# Reading an antibody interface on the toxin RelE2

Let us begin with an arginine. It stood on a helix of our target, the toxin RelE2 from Burkholderiaceae, a positive charge between an aspartate and a glutamate, with a hydrophobic surface close by. Facing it was an antibody Fv.

The target: MTVTVEWTATALLNLADILDYVREQSPQGADTLAVEIQAKTGRIAADPKLFRVGRVRGTREAVVTENYLLVYRIVGDVAQILNVLHTRRQWPAHKGRR

The starting antibody: VH: QVQLQESGPGLVKPSETLSLTCTVSGFSVSDYGWHWVRQAPGKGLEWLGVIMKSGRTYYNTPFTSRLTISVDTSKNQFSLKLSSVTAADTAVYYCARRIKLVLDHWGQGTLVTVSS VL: EIVLTQSPDFQSVTPKEKVTITCRASQSIIFFLHWYQQKPDQSPKLLIKHAKILHSGIPSRFSGSGSGTDFTLTINSLEAEDAATYYCQQAMSGRSTFGQGTKLEIK

Computed backbone of the complex, before any changes:
């Protein structure tokens, strides 16, 4: 079963902030992260239940790099990207504030 | 209120260095990244480069040997130097703020003519 | 280098009509495609960020869509003031690039 991947505005803005941060530290690291994000969302679209059940009920988590993961949920034929998180960050922290 | 204002000579001789300054009001120059973009008469927008908050720079490939972007925090300004100019460098030059990968505030632009 | 190709280069348009402008990237840029409007003798103005997010203060008749390599800017009911040149811009790589521009004129 394939699904369409959709990004919330919050997730897109968070990814933009992460890429800016990584690019300040490592230009190659930022380029690599962008490629890995695209690859991971493609795998989510092809097989949305492949990745582990997330810490928040109703979500799943897909590790992108050792430092970052995607949080998403499946709603009908859409996989909705809810957030991009550092893998060691506390989650959920302030979920209701978004 | 955020304002960006380009300043510098409007006329530069061939082979010399074009030098422009963008004065930033409303924000600290040290808090953001900053772009330079130019537009030759009747042509489209051409991205020149960016200086990141960290001081790291990225330049458009044709300009890597001629372009320097720098920041002066004491004057709340950033600048562009483009060496060895030719008539092809005649353009309106814009400065712009970088935030979240976009250019959300632009200066008014300043025309620089390269002519003997 | 990521090349952005816009289509069309020029379009003569009638008020109230729906107008679409496309931007194609030479390789995937995910959602990191932004749209700017430039009216004659003015600085560019940000319209749409990250493919689909309307910038603050921009009329809702403007919208953006697409991801990967193919992106579209839509003006759902053209107004005379929308006569301008429109540019797409990618920001995924450290070396940003602009499309060549699409000029809209009123018939």

Every structure and outcome here was computed rather than measured, so real binding may differ. Numbering runs sequentially along each chain. I will label antibody residues heavy or light, and all others belong to the target.

At the start, the heavy chain met that arginine, Arg23, and the acidic Asp17, Asp20 and Glu24, while the light chain covered Trp7, Leu12, Leu15 and Ile37. Each mutant was compared with the parent sequence it came from, the best design so far.

## 1. Light S28N

After light S28N, the predicted interface was plausibly as stable as before. The CDR-L1 serine had hydrogen-bonded to Gln38. Asparagine bonded to it through its own backbone and rested against it, apparently an even trade, so serine stayed.

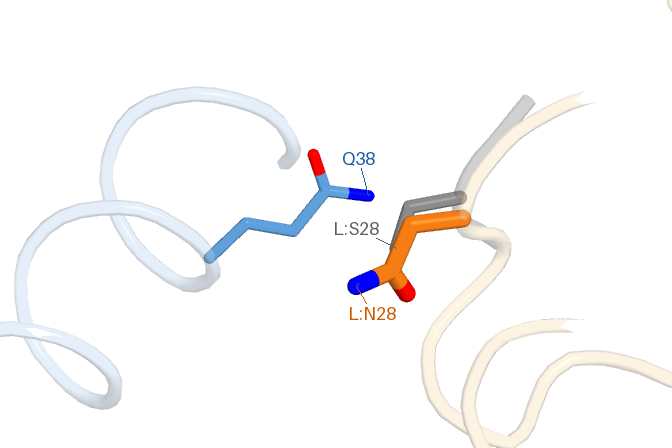
Light S28N beside Gln38, with the old side chain gray, the new one orange and the target blue. Only one of the repeated predictions is pictured each time, with dashes for its possible hydrogen bonds; some don't hold up in repeat predictions, and the text doesn't count them.

## 2. Heavy L101R + light H50Y

Introduced into the parent sequence, heavy L101R + light H50Y produced a loss in predicted binding. The CDR-H3 leucine had leaned on Ala16, whereas arginine formed a salt bridge with Asp20 but approached the like-charged Arg23. The tyrosine settled against Leu13 and Ala16, yet heavy Met52 lost Arg23 and Glu24. Repulsion may have contributed, and neither edit was kept.

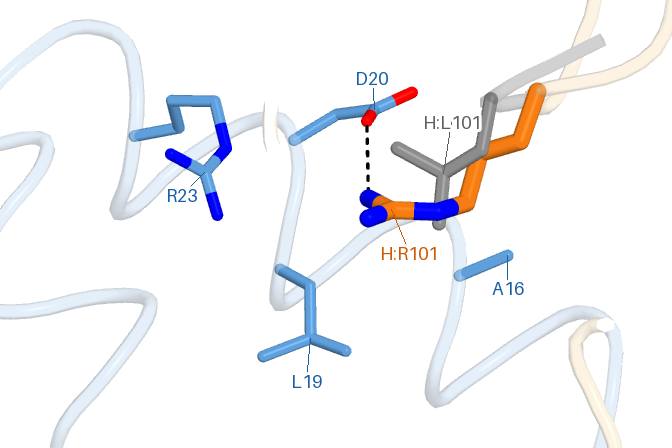
Heavy L101R with Ala16, Asp20 and Arg23.

## 3. Heavy S54N + light H50M

As far as modelled binding went, heavy S54N + light H50M was neutral. Methionine reached Leu12, Leu15 and Ala16, where histidine had made little contact. Asparagine reduced serine's hold on Glu24 to hydrogen bonding with that residue's backbone. The effects may have cancelled, and the parent sequence stood.

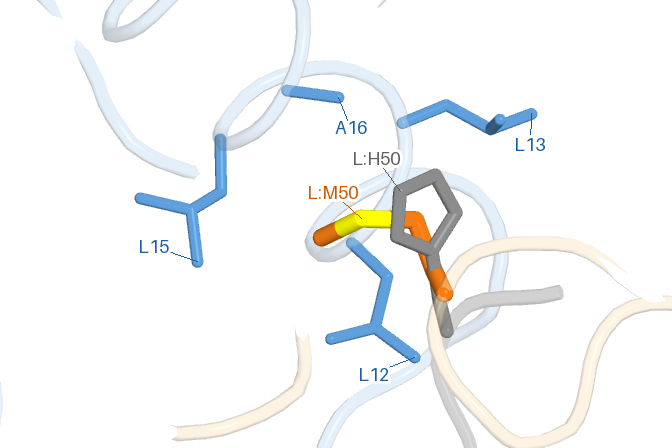
Light H50M with Leu12, Leu15 and Ala16.

## 4. Heavy S54D + light F32W

In the heavy S54D + light F32W mutant, predicted recognition of the target was poorer. Aspartate replaced hydrogen bonds to Glu24 with a nearby negative charge, a likely penalty. Tryptophan kept Leu15 and Leu19 while exchanging Ala16 for Ala34. Both edits were dropped.

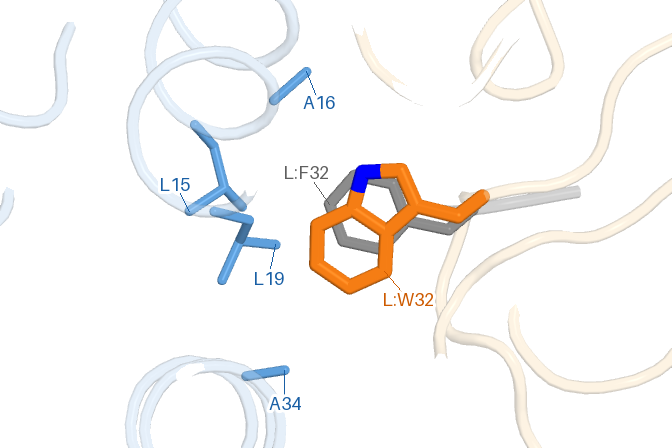
Light F32W with Leu15, Ala16, Leu19 and Ala34.

## 5. Heavy K53S + heavy R56K

For heavy K53S + heavy R56K, the model returned impaired binding. In CDR-H2, serine added hydrogen bonding to Glu24, but lysine only grazed Pro27, where arginine had rested. Heavy Met52 also left Arg23. Lost packing perhaps outweighed the polar gain, and the pair was discarded.

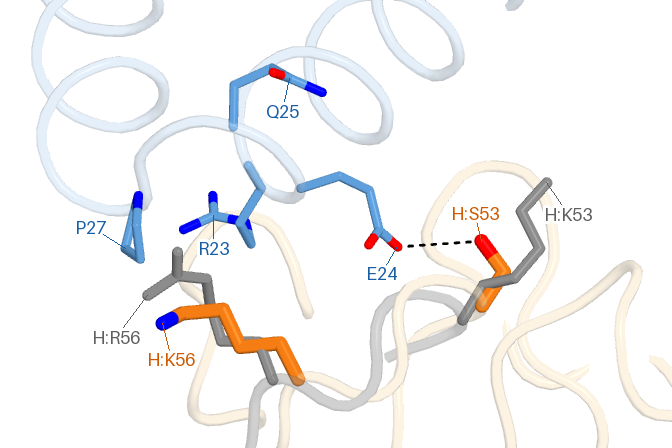
Heavy K53S + heavy R56K with Arg23, Glu24 and Pro27.

## 6. Heavy R56E + light I30Y

The computed interface after heavy R56E + light I30Y was plausibly less stable. Glutamate scarcely reached Pro27. Tyrosine kept isoleucine's contacts with Ala34 and Gln38 but lost Ile37, and light Ser28 stopped bonding to Gln38. Either edit could have been responsible, and neither was retained.

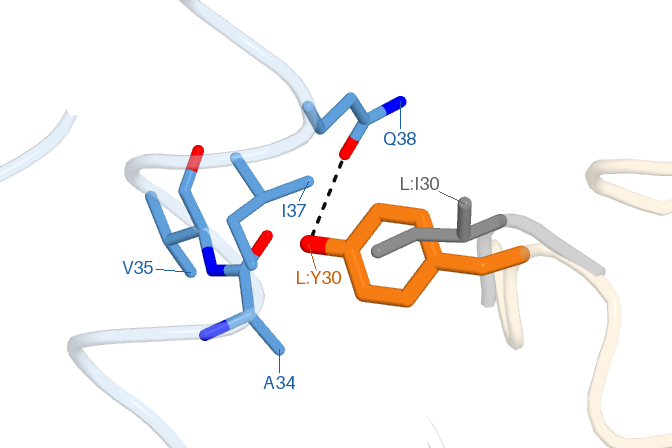
Light I30Y with Ala34, Ile37 and Gln38.

## 7. Light I30F

Placed in the parent sequence, light I30F produced a gain in predicted binding. Phenylalanine gave up Ala34, kept Ile37 and Gln38, and extended to Trp7 and Leu15. Its ring probably filled this hydrophobic patch better than isoleucine. Recall that tyrosine had not made those new contacts, perhaps because its hydroxyl was costly to bury. This edit was carried forward.

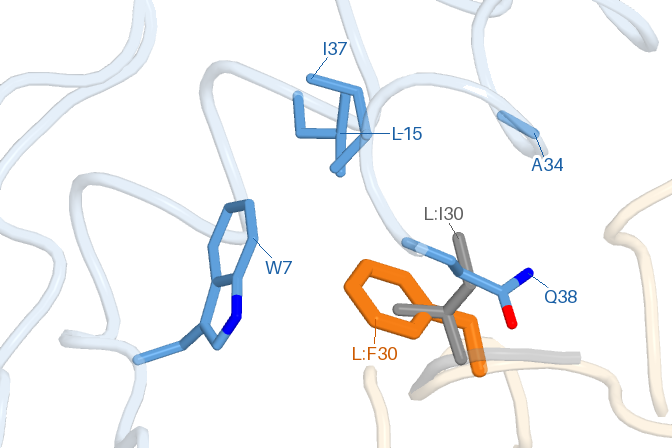
Light I30F with Trp7, Leu15, Ile37 and Gln38.

## 8. Light G94V

For predicted binding, light G94V was neutral. The CDR-L3 glycine had hardly met Arg23, while valine lay against both Arg23 and Pro27. However, heavy Tyr58 lost Arg23 and heavy Arg56 lost Pro27, so contact seemed to pass from one chain to the other. The parent sequence stood.

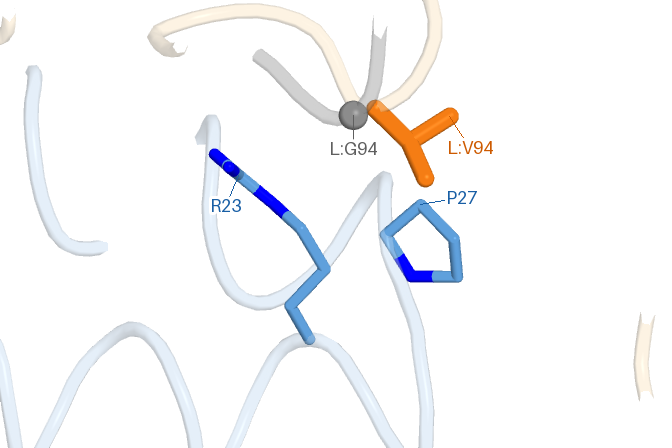
Light G94V with Arg23 and Pro27.

## 9. Heavy M52R

With heavy M52R, modelled recognition was poorer. Methionine had lain across Arg23 and Glu24 without bringing a charge. Arginine kept only Arg23, setting positive beside positive, and the backbone of heavy Lys53 lost its bond to Glu24. Repulsion and a disturbed loop were likely costs, and methionine stayed.

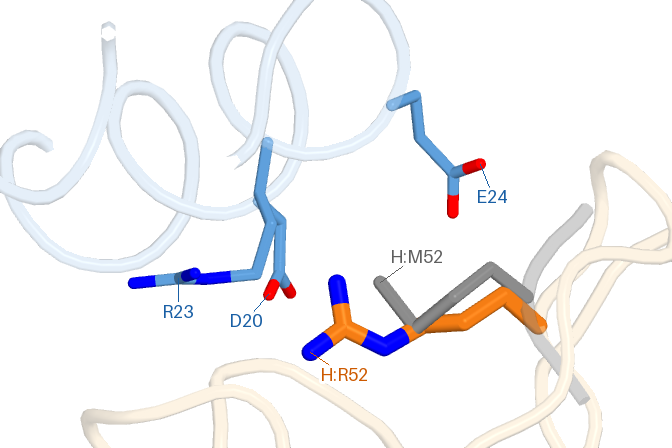
Heavy M52R with Asp20, Arg23 and Glu24.

## 10. Light K49F

The prediction for light K49F was unaltered binding. At this framework position, lysine and phenylalanine alike only brushed Leu13. Light His50 picked up Leu13 as light Ile53 released it and Leu12, and the edit was not adopted.

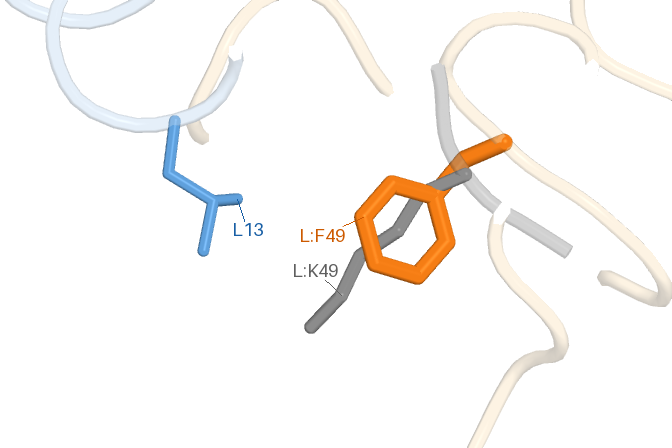
Light K49F with Leu13.

## 11. Heavy R56Y

After heavy R56Y, the modelled interface was plausibly just as stable. Tyrosine preserved the Pro27 contact and added Glu24, and its neighbours also gained interactions with Glu24. The contacts did not explain why no benefit followed. Arginine remained.

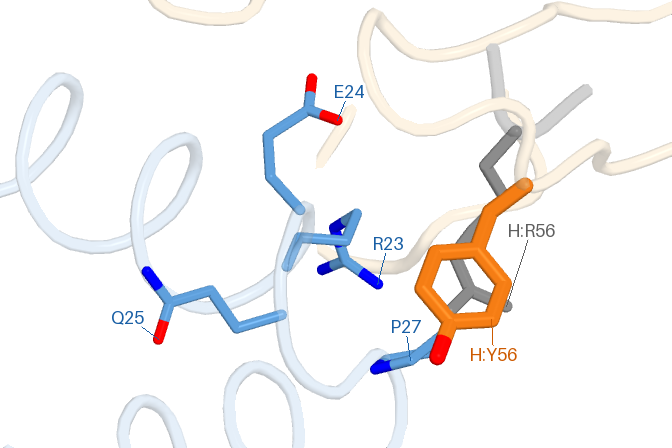
Heavy R56Y with Glu24 and Pro27.

## 12. Heavy K53N + heavy Y58Q

Added to the parent sequence, heavy K53N + heavy Y58Q lowered predicted binding. Asparagine kept the backbone bond to Glu24 and added packing, but glutamine fell short of Arg23 and Pro27, which tyrosine had covered. Losing the ring was the likelier cause, though both edits were set aside.

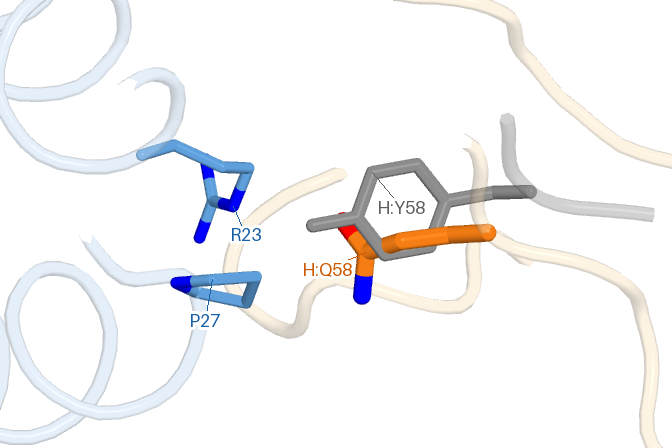
Heavy Y58Q with Arg23 and Pro27.

## 13. Heavy M52K + heavy K53N

As far as computed binding went, heavy M52K + heavy K53N was detrimental. Lysine formed salt bridges with Asp20 and Glu24, which sounds attractive. But methionine's Arg23 contact vanished, asparagine found no steady partner, and heavy Ser54 lost part of its hold on Glu24. The charge pairs apparently could not repay those losses, and the parent sequence stood.

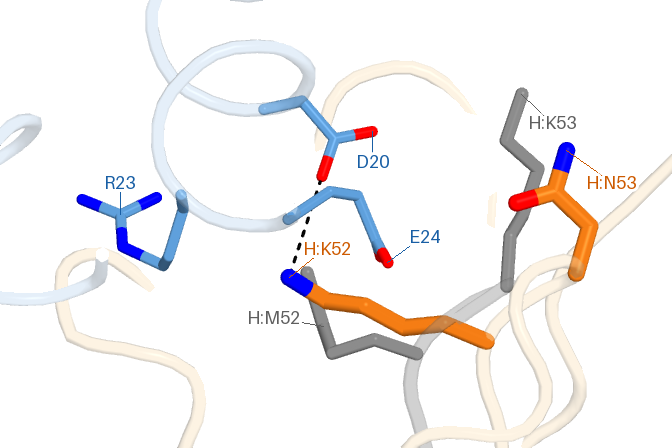
Heavy M52K + heavy K53N with Asp20, Arg23 and Glu24.

## 14. Light F32I

In the light F32I mutant, predicted recognition was intact. Phenylalanine had touched Leu15 and Leu19, and isoleucine kept only Leu19. The ring seemed dispensable, perhaps because light Phe30 also covered Leu15. The edit was not carried forward.

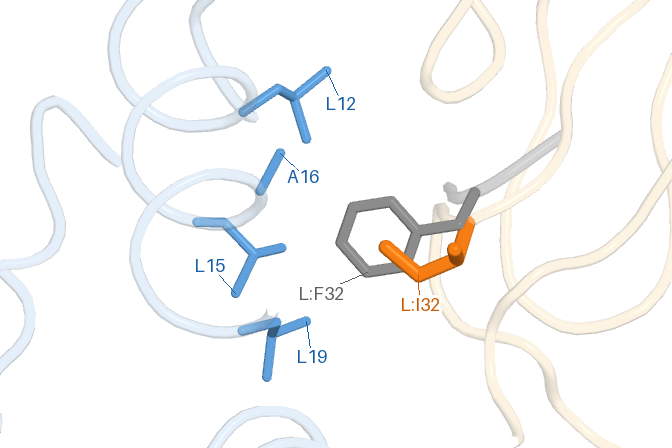
Light F32I with Leu15 and Leu19.

## 15. Heavy M52R + heavy S54N

For heavy M52R + heavy S54N, the model gave impaired binding. Arginine again crowded Arg23 with like charge and lacked methionine's Glu24 contact, while asparagine bonded only to the Glu24 backbone. This agreed with the result for heavy M52R alone, and both edits were dropped.

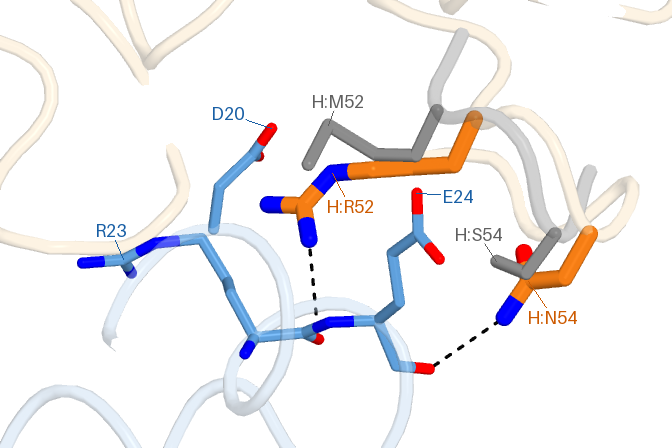
Heavy M52R + heavy S54N with Asp20, Arg23 and Glu24.

## 16. Light A91S + light G94V

The predicted interface after light A91S + light G94V was plausibly more stable. Both CDR-L3 positions had merely skimmed Arg23. Now the serine's backbone hydrogen-bonded to it, and valine covered Arg23 and Pro27. Since valine alone had been neutral, serine appeared to tip the balance, possibly by adjusting the loop. Both were kept.

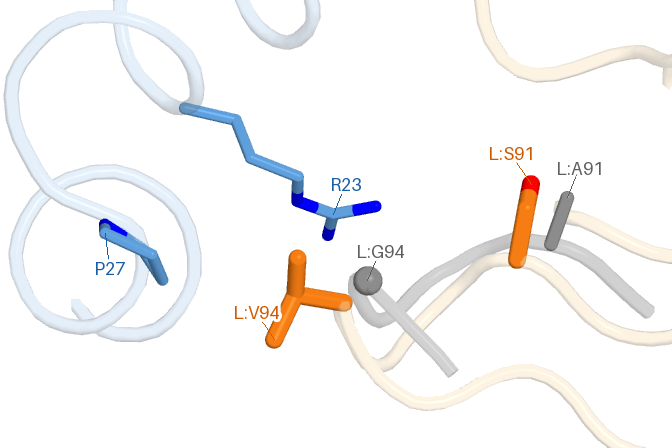
Light A91S + light G94V with Arg23 and Pro27.

## 17. Light F32L + light M92Y

Introduced into this parent sequence, light F32L + light M92Y produced a gain in computed binding. Leucine withdrew from Leu15 and hardly reached Leu19. Tyrosine retained methionine's backbone bond to Arg23 and contact with Ala34, and added hydrogen bonding to Gln38. That addition was a plausible cause, although neither edit was tested alone. Both went forward.

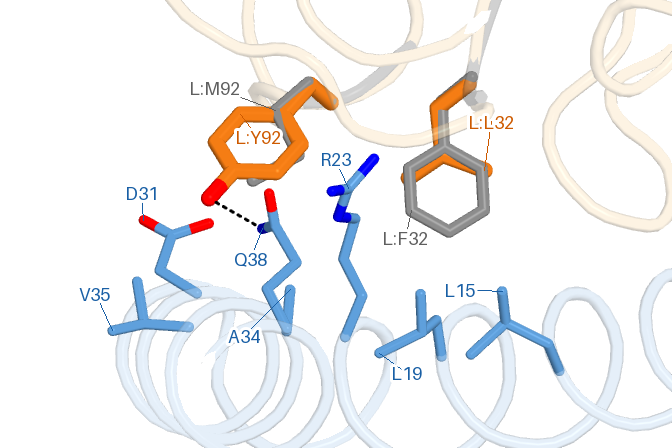
Light F32L + light M92Y with Leu19, Arg23, Ala34 and Gln38.

## 18. Light V94G

For modelled binding, light V94G was detrimental. Glycine surrendered the packing on Arg23 and Pro27, even though heavy Arg56 regained Pro27 and heavy Ser54 gained bonding to Glu24. Valine had been neutral earlier, so its value probably depended on the later edits, perhaps light Ser91. It stayed.

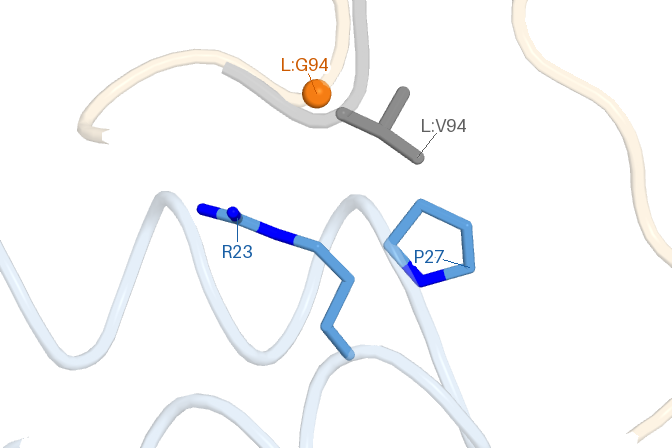
Light V94G with Arg23 and Pro27.

## What this target wants

The best design came from mutant 17. It carried light I30F + F32L + A91S + M92Y + G94V with an unchanged heavy chain, and was predicted to bind far better than the start, with a confidently modelled interface.

Its sequence: VH: QVQLQESGPGLVKPSETLSLTCTVSGFSVSDYGWHWVRQAPGKGLEWLGVIMKSGRTYYNTPFTSRLTISVDTSKNQFSLKLSSVTAADTAVYYCARRIKLVLDHWGQGTLVTVSS VL: EIVLTQSPDFQSVTPKEKVTITCRASQSIFFLLHWYQQKPDQSPKLLIKHAKILHSGIPSRFSGSGSGTDFTLTINSLEAEDAATYYCQQSYSVRSTFGQGTKLEIK

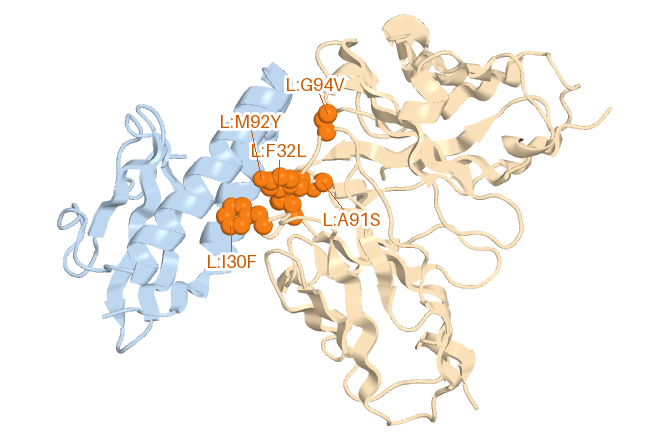
The final complex, with the target pale blue, the antibody pale orange and the side chains that differ from the start as orange spheres.

So what should we take away? On the light chain, the predictions favored a nonpolar aromatic ring at position 30, against Trp7, Leu15 and Ile37, while position 32 tolerated smaller hydrophobic residues. They favored surrounding Arg23 with uncharged partners: backbone hydrogen bonds from light Ser91 and light Tyr92, together with packing from light Val94. That tyrosine could also reach Gln38.

On the heavy chain, they favored keeping Met52, Ser54 and Tyr58 against the target's Arg23, Glu24 and Pro27. Heavy Arg98 and heavy Lys100 supplied salt bridges to Asp20 and Asp17, though neither was varied. The predictions argued against positive charge at heavy 52. Less certainly, because the edits came in pairs, they also disfavored arginine at heavy 101, acids at heavy 54 or 56, and losing the ring at heavy 58.